# Edits to a minibinder on a ribosomal RNA adenine dimethylase domain protein

The target is a ribosomal RNA adenine dimethylase domain protein from Bacillota, and the sequence shown may be one domain of it. Its binding site poses a mixed chemical problem. Oily and aromatic side chains from helices and strands form a broad greasy surface that needs burying, while lysines, an arginine and loop backbone around it call for polar or charged partners. A good binder has to satisfy both without placing the wrong group in the wrong spot.

Everything below, structures and outcomes alike, is computed by structure prediction; none of it has been measured.

Target sequence: MLQFIKQYIKHPSKVGAVAPSSRYLAEQMMETINFNRCQCIVEYGAGTGVFTKEIIKRKKEDTLFLVIEENEVFYRELLQQFGEYENVRIIHGKAEQVDQYLKQYDQSKADYIVSGIPFASLPKVVSNQILRKTETVLGGKGVFITFQYTMFKKKLFERYFTVRRYKKVYRNVPPANVLVMKNKEGILC

Starting binder, 64 residues: NLEARRKELMELLRELQRAAARAIADGSAVSRRHLIPYVFFMNYTRELIGQVDALANGESDDDQ

Modelled complex:
Amino acid sequence: MLQFIKQYIKHPSKVGAVAPSSRYLAEQMMETINFNRCQCIVEYGAGTGVFTKEIIKRKKEDTLFLVIEENEVFYRELLQQFGEYENVRIIHGKAEQVDQYLKQYDQSKADYIVSGIPFASLPKVVSNQILRKTETVLGGKGVFITFQYTMFKKKLFERYFTVRRYKKVYRNVPPANVLVMKNKEGILC
Amino acid sequence: NLEARRKELMELLRELQRAAARAIADGSAVSRRHLIPYVFFMNYTRELIGQVDALANGESDDDQ
């Protein structure tokens, strides 16, 4: 994989399948979302907006969609592309403040959280802060959907959540692991 | 060797960051199309660096 990435940087136009392969990952990230029965969706780490675009296409107009991006450059790009859509809010901020953002829009819970954050690259303190807040705002009914390229942080996710579905997306470049998660049953008590 | 592996990964991450920055500065539709893979490759590389750092510190990504 690393040599492939180096060759792509040198000659990106010679590898025509790489740019469109993200559609396979995006489809798997969206597959378990019931857009017809969803009031509130949150996205962490939207980046270039690959999932952002798909969520906007599929969500009902009245569904609240919060898009959280910490990187100022990507935040400005997302705001330019998606800032005019009704009930879409582009937020320059950190995912560990998700509860505060939801409160600003009179929400205490999210039905779905979609994350593009590379948790495997984060300090453990930061990962735990994000996952604790995610646990809080999902409640008993919410669903957390993320992808990881490596599974070495699997135990971290399992500390907070039950993994309801796992799928490796071989057609994505690089191949990615999609996890669909819910809070553990004891959270309601 | 974890140190050599980490150095290789850091070098690749810097190359990707420069490629992403060039794609943003250029702004053409062709250049922006490649920005998506560059960002995914950066995050892939960051996950591998995190794995190397965890192994170097005796932390386990224990899949047991």
């Amino acid at each position: 994989m690393l040599q492939f990435i180096k060759q792509y940087i040198k000659h990106p136009s010679k590898v025509g399948a790489v740019a469109p392969s993200s559609r396979y990952l995006a489809e798997q990230m969206m597959e378990t979302i019931n857009f017809n029965r969803c009031q509130c969706i949150v996205e962490y780490g939207a980046g270039t907006g690959v999932f952002t675009k798909e969520i906007i296409k599929r969500k009902k107009e009245d569904t609240l969609f919060l898009v959280i991006e910490e990187n100022e450059v990507f935040y400005r790009e997302l705001l330019q592309q998606f800032g005019e859509y009704e009930n879409v809010r582009i937020i320059h901020g950190k995912a560990e403040q998700v509860d505060q953002y939801l409160k600003q829009y009179d929400q205490s819970k999210a039905d779905y959280i979609v994350s593009g954050i590379p948790f495997a690259s984060l300090p453990k303190v930061v990962s735990n802060q994000i996952l604790r807040k995610t646990e809080t705002v999902l409640g008993g009914k919410g669903v957390f959907i993320t992808f990881q390229y490596t599974m070495f942080k699997k135990k971290l996710f399992e500390r907070y959540f039950t993994v309801r579905r796992y799928k490796k997306v071989y057609r994505n470049v690089p191949p990615a692991n999609v996890l669909v998660m819910k809070n553990k049953e004891g959270i309601l008590c | 060797n974890l140190e050599a592996r980490r150095k290789e990964l850091m070098e690749l991450l810097r190359e990707l960051q420069r490629a992403a920055a060039r794609a943003i500065a250029d702004g053409s539709a062709v250049s922006r199309r490649h920005l998506i893979p560059y960002v995914f490759f950066m995050n892939y590389t960051r996950e591998l660096i995190g794995q190397v750092d965890a192994l170097a510190n005796g932390e386990s990504d224990d899949d047991q």

The binder meets the target mainly through two helices. In helix 1, L9, L12 and L16 lie along the target's first helix, near L2, I5 and I9. In helix 2, F40 sits among the target's S22, L25, V50 and F147, F41 and Y44 both reach I5 and P174, and E47 bonds to the strand and loop at Y149 and T150. A loop follows helix 2 near the target's F152 and its lysines. Each trial is compared with the baseline, the best design so far.

## Trial 1: A19D and N43K

A19, in helix 1, makes only slight contact with the target's I9. N43, in helix 2, packs against P118. This trial changes both, to aspartate and lysine.

The pair is predicted to weaken binding, so the baseline stays as it was. K43 keeps P118 and adds a side-chain hydrogen bond to the backbone of G116, while D19 still only grazes I9. A charge beside oily I9 is a plausible cost, but the trial cannot separate the two edits.

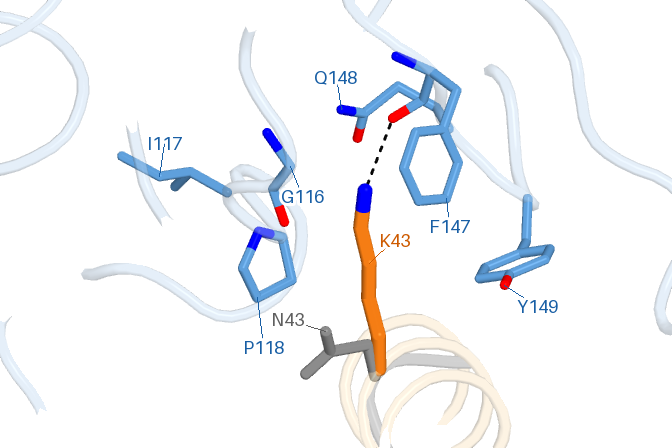
Close-up of N43K, with the old side chain gray, the new one orange and the target's residues blue, including G116, P118 and Y149. Dashes in these pictures mark polar contacts in a single prediction; the description keeps to bonds found in a majority of the models.

## Trial 2: I24V and D61E

I24, in helix 1, packs on the target's V73. D61, in the loop after helix 2, has no steady contact. The edits shorten the first side chain and lengthen the second.

Together they are predicted to be neutral, and the baseline is kept. V24 has little left of the V73 contact, whereas E61 now lies on F152 and the neighboring D62 reaches K155. The small loss and the small gains may simply offset each other.

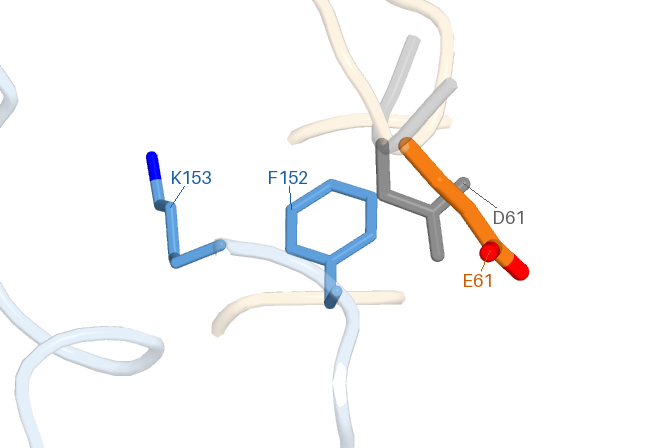
Close-up of D61E near the target's F152 and K153.

## Trial 3: L12Y

L12 sits in the middle of helix 1, against the target's L2, I5 and K6. The edit replaces it with tyrosine.

Binding is predicted to weaken greatly, and the edit is dropped. Y12 still touches L2 and K6 but loses I5, and F40 over on helix 2 loses V50 and F147. The likely reason is size: a bulky ring ending in a polar group seems a poor substitute for leucine in this greasy contact.

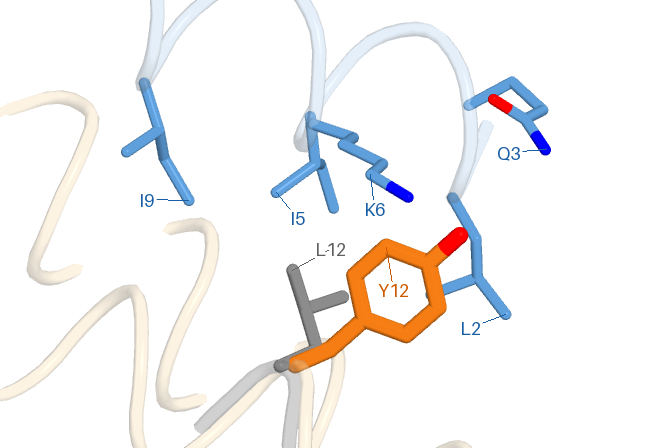
Close-up of L12Y with the target's L2, I5, K6 and I9.

## Trial 4: N1S and P37D

N1, at the start of the chain, touches nothing on the target. P37, in helix 2, packs on Y8, V18 and A19. The edits are serine at 1 and aspartate at 37.

This pair is predicted to strengthen binding, and both edits join the baseline. D37 keeps all three of proline's contacts and adds side-chain hydrogen bonds to Y8 and to the backbone of V18 and A19. In exchange, H34 lets go of Y8 and F40 loses L25. S1 remains out of contact, so the new bonds at D37 are the likelier source of the gain, though the edits were not tested apart.

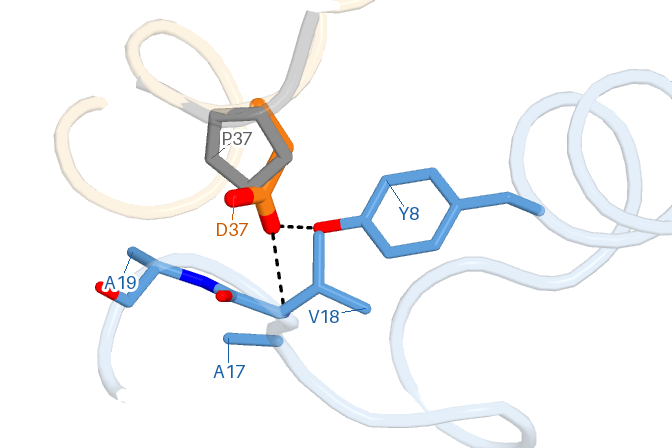
Close-up of P37D with the target's Y8, A17, V18 and A19.

## Trial 5: D61P

In the new baseline, D61 just reaches the target's K155 from the loop. Here it becomes proline.

The edit is predicted to be neutral and is not carried forward. P61 leaves K155 and rests on F152 instead. One weak contact at the rim has been exchanged for another, which may be why little changes.

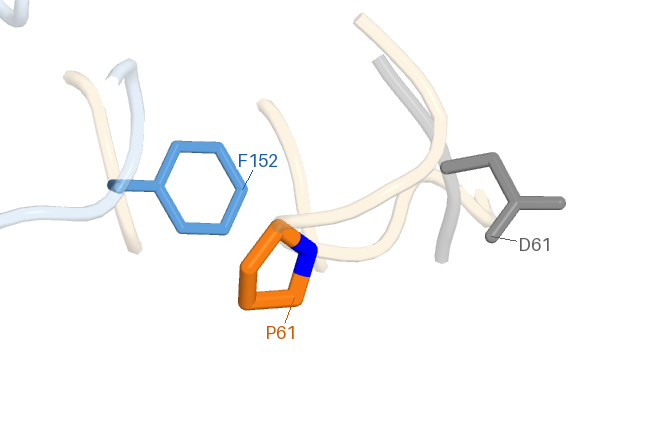
Close-up of D61P by the target's F152, with the old binder laid onto the new pose.

## Trial 6: F40I and N43P

F40 sits deep in the helix 2 contact, on the target's S22, V50 and F147. N43, one turn along, packs on P118. The edits put isoleucine at 40 and proline at 43.

The combination is predicted to be strongly deleterious, and the baseline stands. The model no longer places the binder reliably, so there are no new contacts to interpret. Isoleucine lacks the aromatic ring, and proline is awkward well inside a helix; either could be responsible, or both.

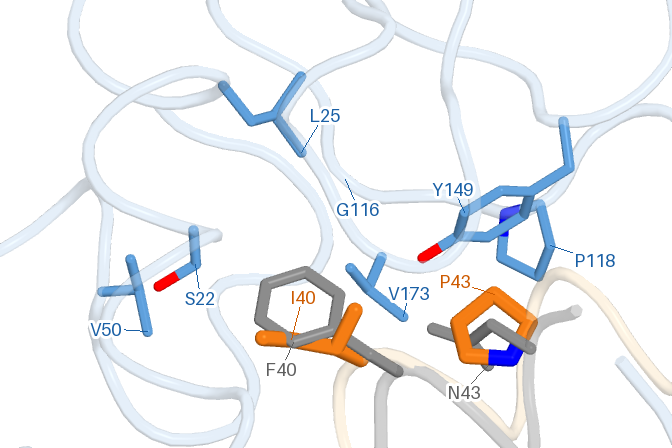
Close-up of F40I and N43P, with the variant laid onto the earlier design's pose, near the target's S22, V50, P118 and Y149.

## Trial 7: D37P and E47Q

D37 holds its hydrogen bonds to Y8 and to the backbone of V18 and A19. E47, further along helix 2, packs on A120, Q148 and Y149, and its side chain bonds to T150 and to the backbone of Y149 and T150. This trial returns 37 to proline and makes 47 glutamine.

Weaker binding is predicted, and neither edit is kept. P37 still packs on Y8, V18 and A19 but has no hydrogen bonds there. Q47 keeps its bonds to the backbone and gains P118, but loses the separate bond to T150. H34 recovers Y8 and F40 gains F51, evidently without making up the difference. Lost polar contacts fit the result, but how much each position contributes is unresolved.

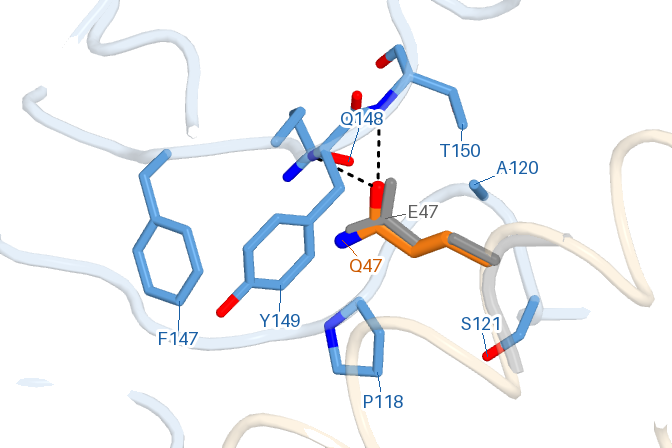
Close-up of E47Q with the target's P118, A120, Q148, Y149 and T150.

## Trial 8: E47K

The same glutamate, with the same packing and hydrogen bonds, is now replaced by lysine.

The prediction is a large loss of binding, and E47 stays in the baseline. No dependable placement of the binder comes out of the model, so K47 has no contacts to report. As this is a single edit, the loss belongs to position 47: reversing the charge probably removes the bonding that the acid provides to the Y149 and T150 stretch.

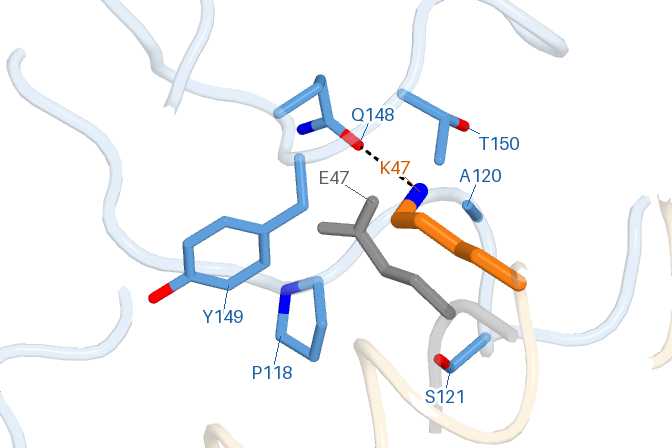
Close-up of E47K with the target's A120, Q148, Y149 and T150.

## Trial 9: S60T

S60 is in the loop after helix 2 and has no steady contact with the target. The edit to threonine adds one methyl group.

It is predicted to be neutral, and the baseline does not change. T60 also touches nothing, although A54 loses its contact with F152. A side chain that doesn't meet the target has little direct means of altering binding.

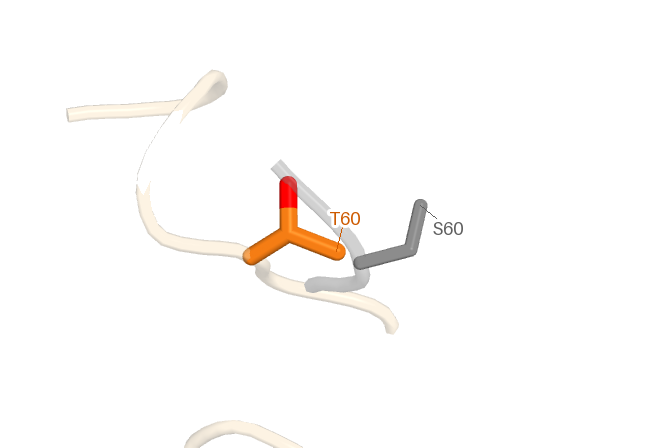
Close-up of S60T, with the old binder laid onto the new pose and no target residue close enough to be drawn.

## Trial 10: Y38F and E59K

Y38, in helix 2, packs on the target's Y8. E59, in the loop, forms a salt bridge with K124. The edits remove the tyrosine's hydroxyl and reverse the charge at 59.

No real change in binding is predicted, so the baseline remains. F38 covers I9 as well as Y8, while K59 has no partner. Elsewhere, R33 packs on P20 and hydrogen-bonds to the backbone of V18, and H34 bonds to S13. These gains may compensate for the lost salt bridge.

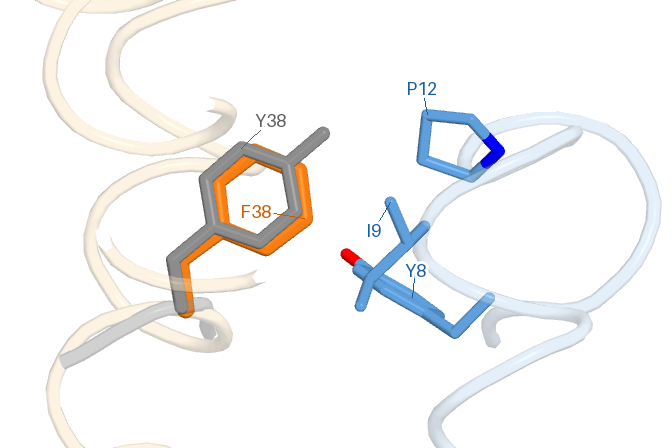
Close-up of Y38F with the target's Y8, I9 and P12.

## Trial 11: R32A and Q64Y

R32, in helix 2, is only loosely near the target's E77. Q64, the final residue, is just as loosely near R159. They become alanine and tyrosine.

The pair is predicted to be neutral and is set aside. A32 touches nothing. Y64 spreads over K124, K153, L156 and R159, with its own backbone bonded to R159, and D61 gains packing on K153 and side-chain bonds to the backbone of K154 and K155. The contacts don't explain why so much new contact brings no predicted benefit.

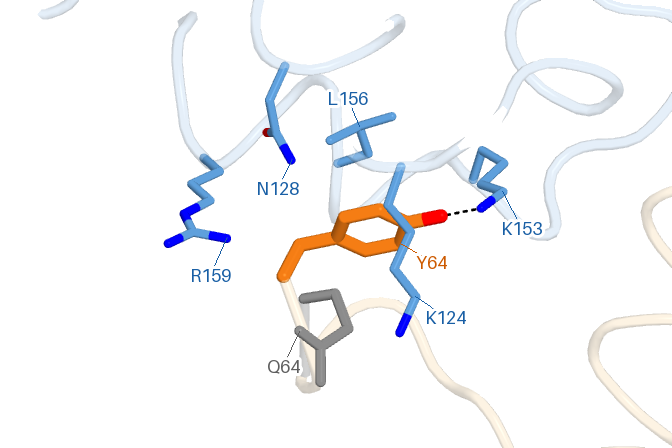
Close-up of Q64Y with the target's K124, K153, L156 and R159.

## Trial 12: Q51V

Q51, near the end of helix 2, packs on the target's F152. The edit swaps its polar side chain for a smaller, oily one.

Binding is predicted to strengthen, and V51 enters the baseline. It stays on F152, while R33 picks up P20 and D61 picks up F152. The simplest reading is that a nonpolar side chain suits this aromatic neighbor better than glutamine does.

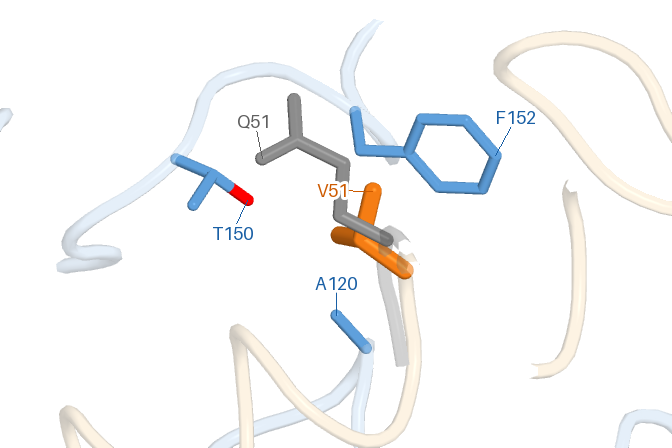
Close-up of Q51V with the target's A120, T150 and F152.

## Trial 13: H34R and V51E

H34, in helix 2, packs on the target's P12, and V51 lies on F152. The edits introduce arginine at 34 and glutamate at 51.

The outcome is a predicted weakening, and the baseline is retained. Both new side chains keep their predecessors' contacts, but F40 loses its backbone hydrogen bond to Y149. A charged group against F152 may be less favorable than valine, though H34R came along with it.

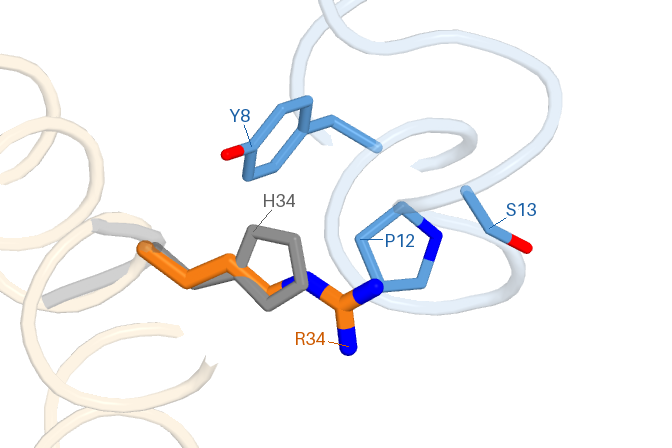
Close-up of H34R with the target's Y8, P12 and S13.

## Trial 14: F41W and D61P

F41, in helix 2, packs on the target's I5, Y8 and P174. D61 touches F152 and K155. The edits are tryptophan at 41 and proline at 61.

This combination is predicted to be beneficial, and both edits are carried forward. W41 covers M1, F4, I5 and Y8, and its side chain hydrogen-bonds to the backbone of V173, though P174 is given up. P61 keeps F152. H34 gains Y8, and L55 and Q64 reach F152, while R33 loses P20, E47 its bond to T150, and D62 its hold on K155. The larger aromatic at 41 may help, especially as D61P alone looked neutral on an earlier baseline, but the pair is not separated here.

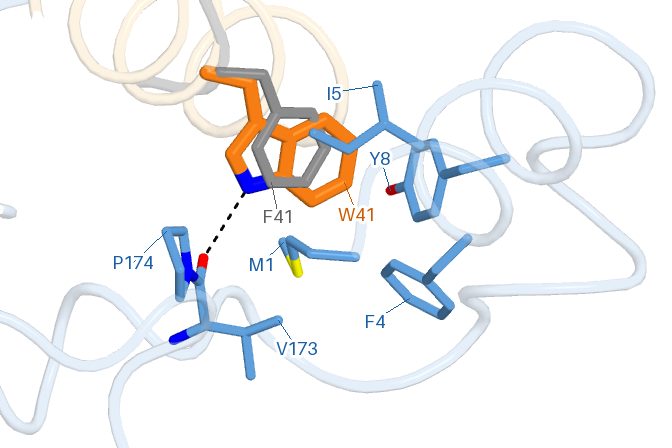
Close-up of F41W with the target's M1, F4, I5, Y8, V173 and P174.

## Trial 15: L9K

L9, near the start of helix 1, packs on the target's L2. Lysine takes its place.

The prediction is essentially unchanged, so L9 stays. K9 barely meets L2, and R33 returns to P20. This contact seems to contribute little by itself.

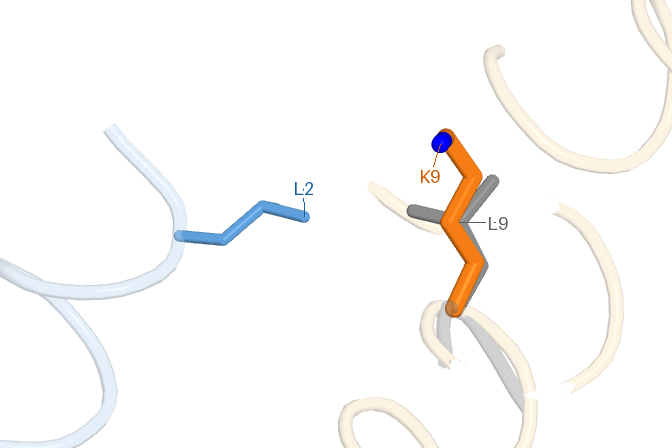
Close-up of L9K beside the target's L2.

## Trial 16: L55Q

L55, at the end of helix 2, packs on the target's F152. The edit makes it glutamine.

It is predicted to be neutral, and the baseline holds. Q55 has no steady contact, while R33 gains G16 and P20 and H34 bonds to Y8. With V51 and P61 also placed at F152 in the baseline, L55 may be partly redundant.

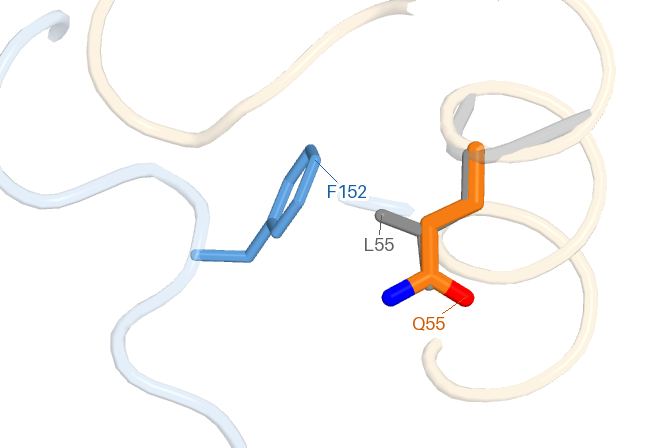
Close-up of L55Q beside the target's F152.

## Trial 17: H34R and W41F

H34 packs on the target's Y8 and P12. W41 covers M1, F4, I5 and Y8 and bonds to the backbone of V173. The edits bring arginine to 34 and phenylalanine back to 41.

Together they are predicted to be neutral, and the baseline is unchanged. R34 keeps only P12. F41 packs on I5, Y8, V18, V173 and P174, without the hydrogen bond, and F40 loses F51. Phenylalanine's broad contact may largely stand in for tryptophan's, which leaves the advantage of W41 uncertain.

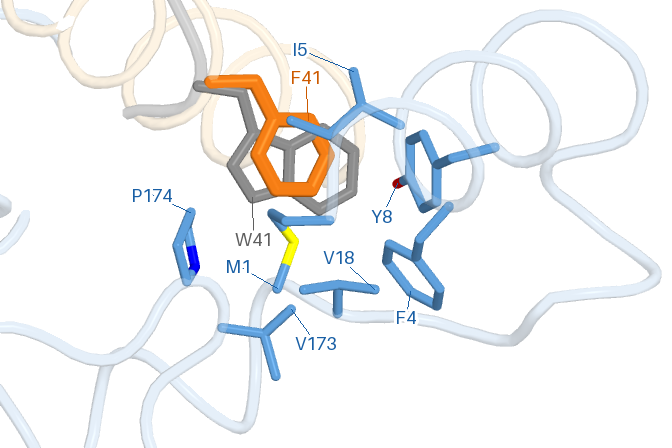
Close-up of W41F with the target's M1, F4, I5, Y8, V18, V173 and P174.

## The overall best design

The best design is the one reached in trial 14, carrying N1S, P37D, F41W, Q51V and D61P. Its predicted binding is far stronger than the starting design's.

Final binder: SLEARRKELMELLRELQRAAARAIADGSAVSRRHLIDYVFWMNYTRELIGVVDALANGESPDDQ

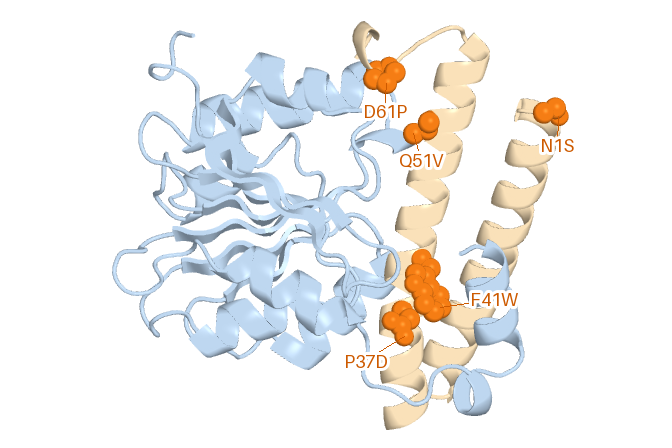
The whole final complex, with the target pale blue, the binder pale orange and the side chains that differ from the start shown as orange spheres.

## What this target wants from a binder

The predictions favor an oily core flanked by well-placed acids. L12 is the clearest need in helix 1: leucine suits the target's L2, I5 and K6, and tyrosine is strongly disfavored. In helix 2, F40 fills the pocket around S22, V50 and F147. Keeping it is prudent, though its only replacement was tested together with N43P.

Position 41 calls for a large aromatic against I5 and Y8. Tryptophan appears in the best design, but phenylalanine may do nearly as well. Position 51 favors a small nonpolar side chain on F152: valine is predicted to beat glutamine, and glutamate fared worse in a pair with H34R. Since H34R was also part of a neutral pair, the glutamate is the likelier problem.

Acids matter at two places. E47 serves the Y149 and T150 stretch, and lysine there is to be avoided. D37 can bond to Y8 and the backbone of V18 and A19; aspartate was present in the better design and proline in the worse one both times, though always alongside another edit.

The edges are more forgiving. Single changes at 9, 55 and 60 are predicted to matter little, as is D61P on the baseline where it was tested alone. Extra contact there, as with Q64Y, is no assurance of stronger predicted binding. The predictions therefore favor securing the core and the two acids before elaborating the rim.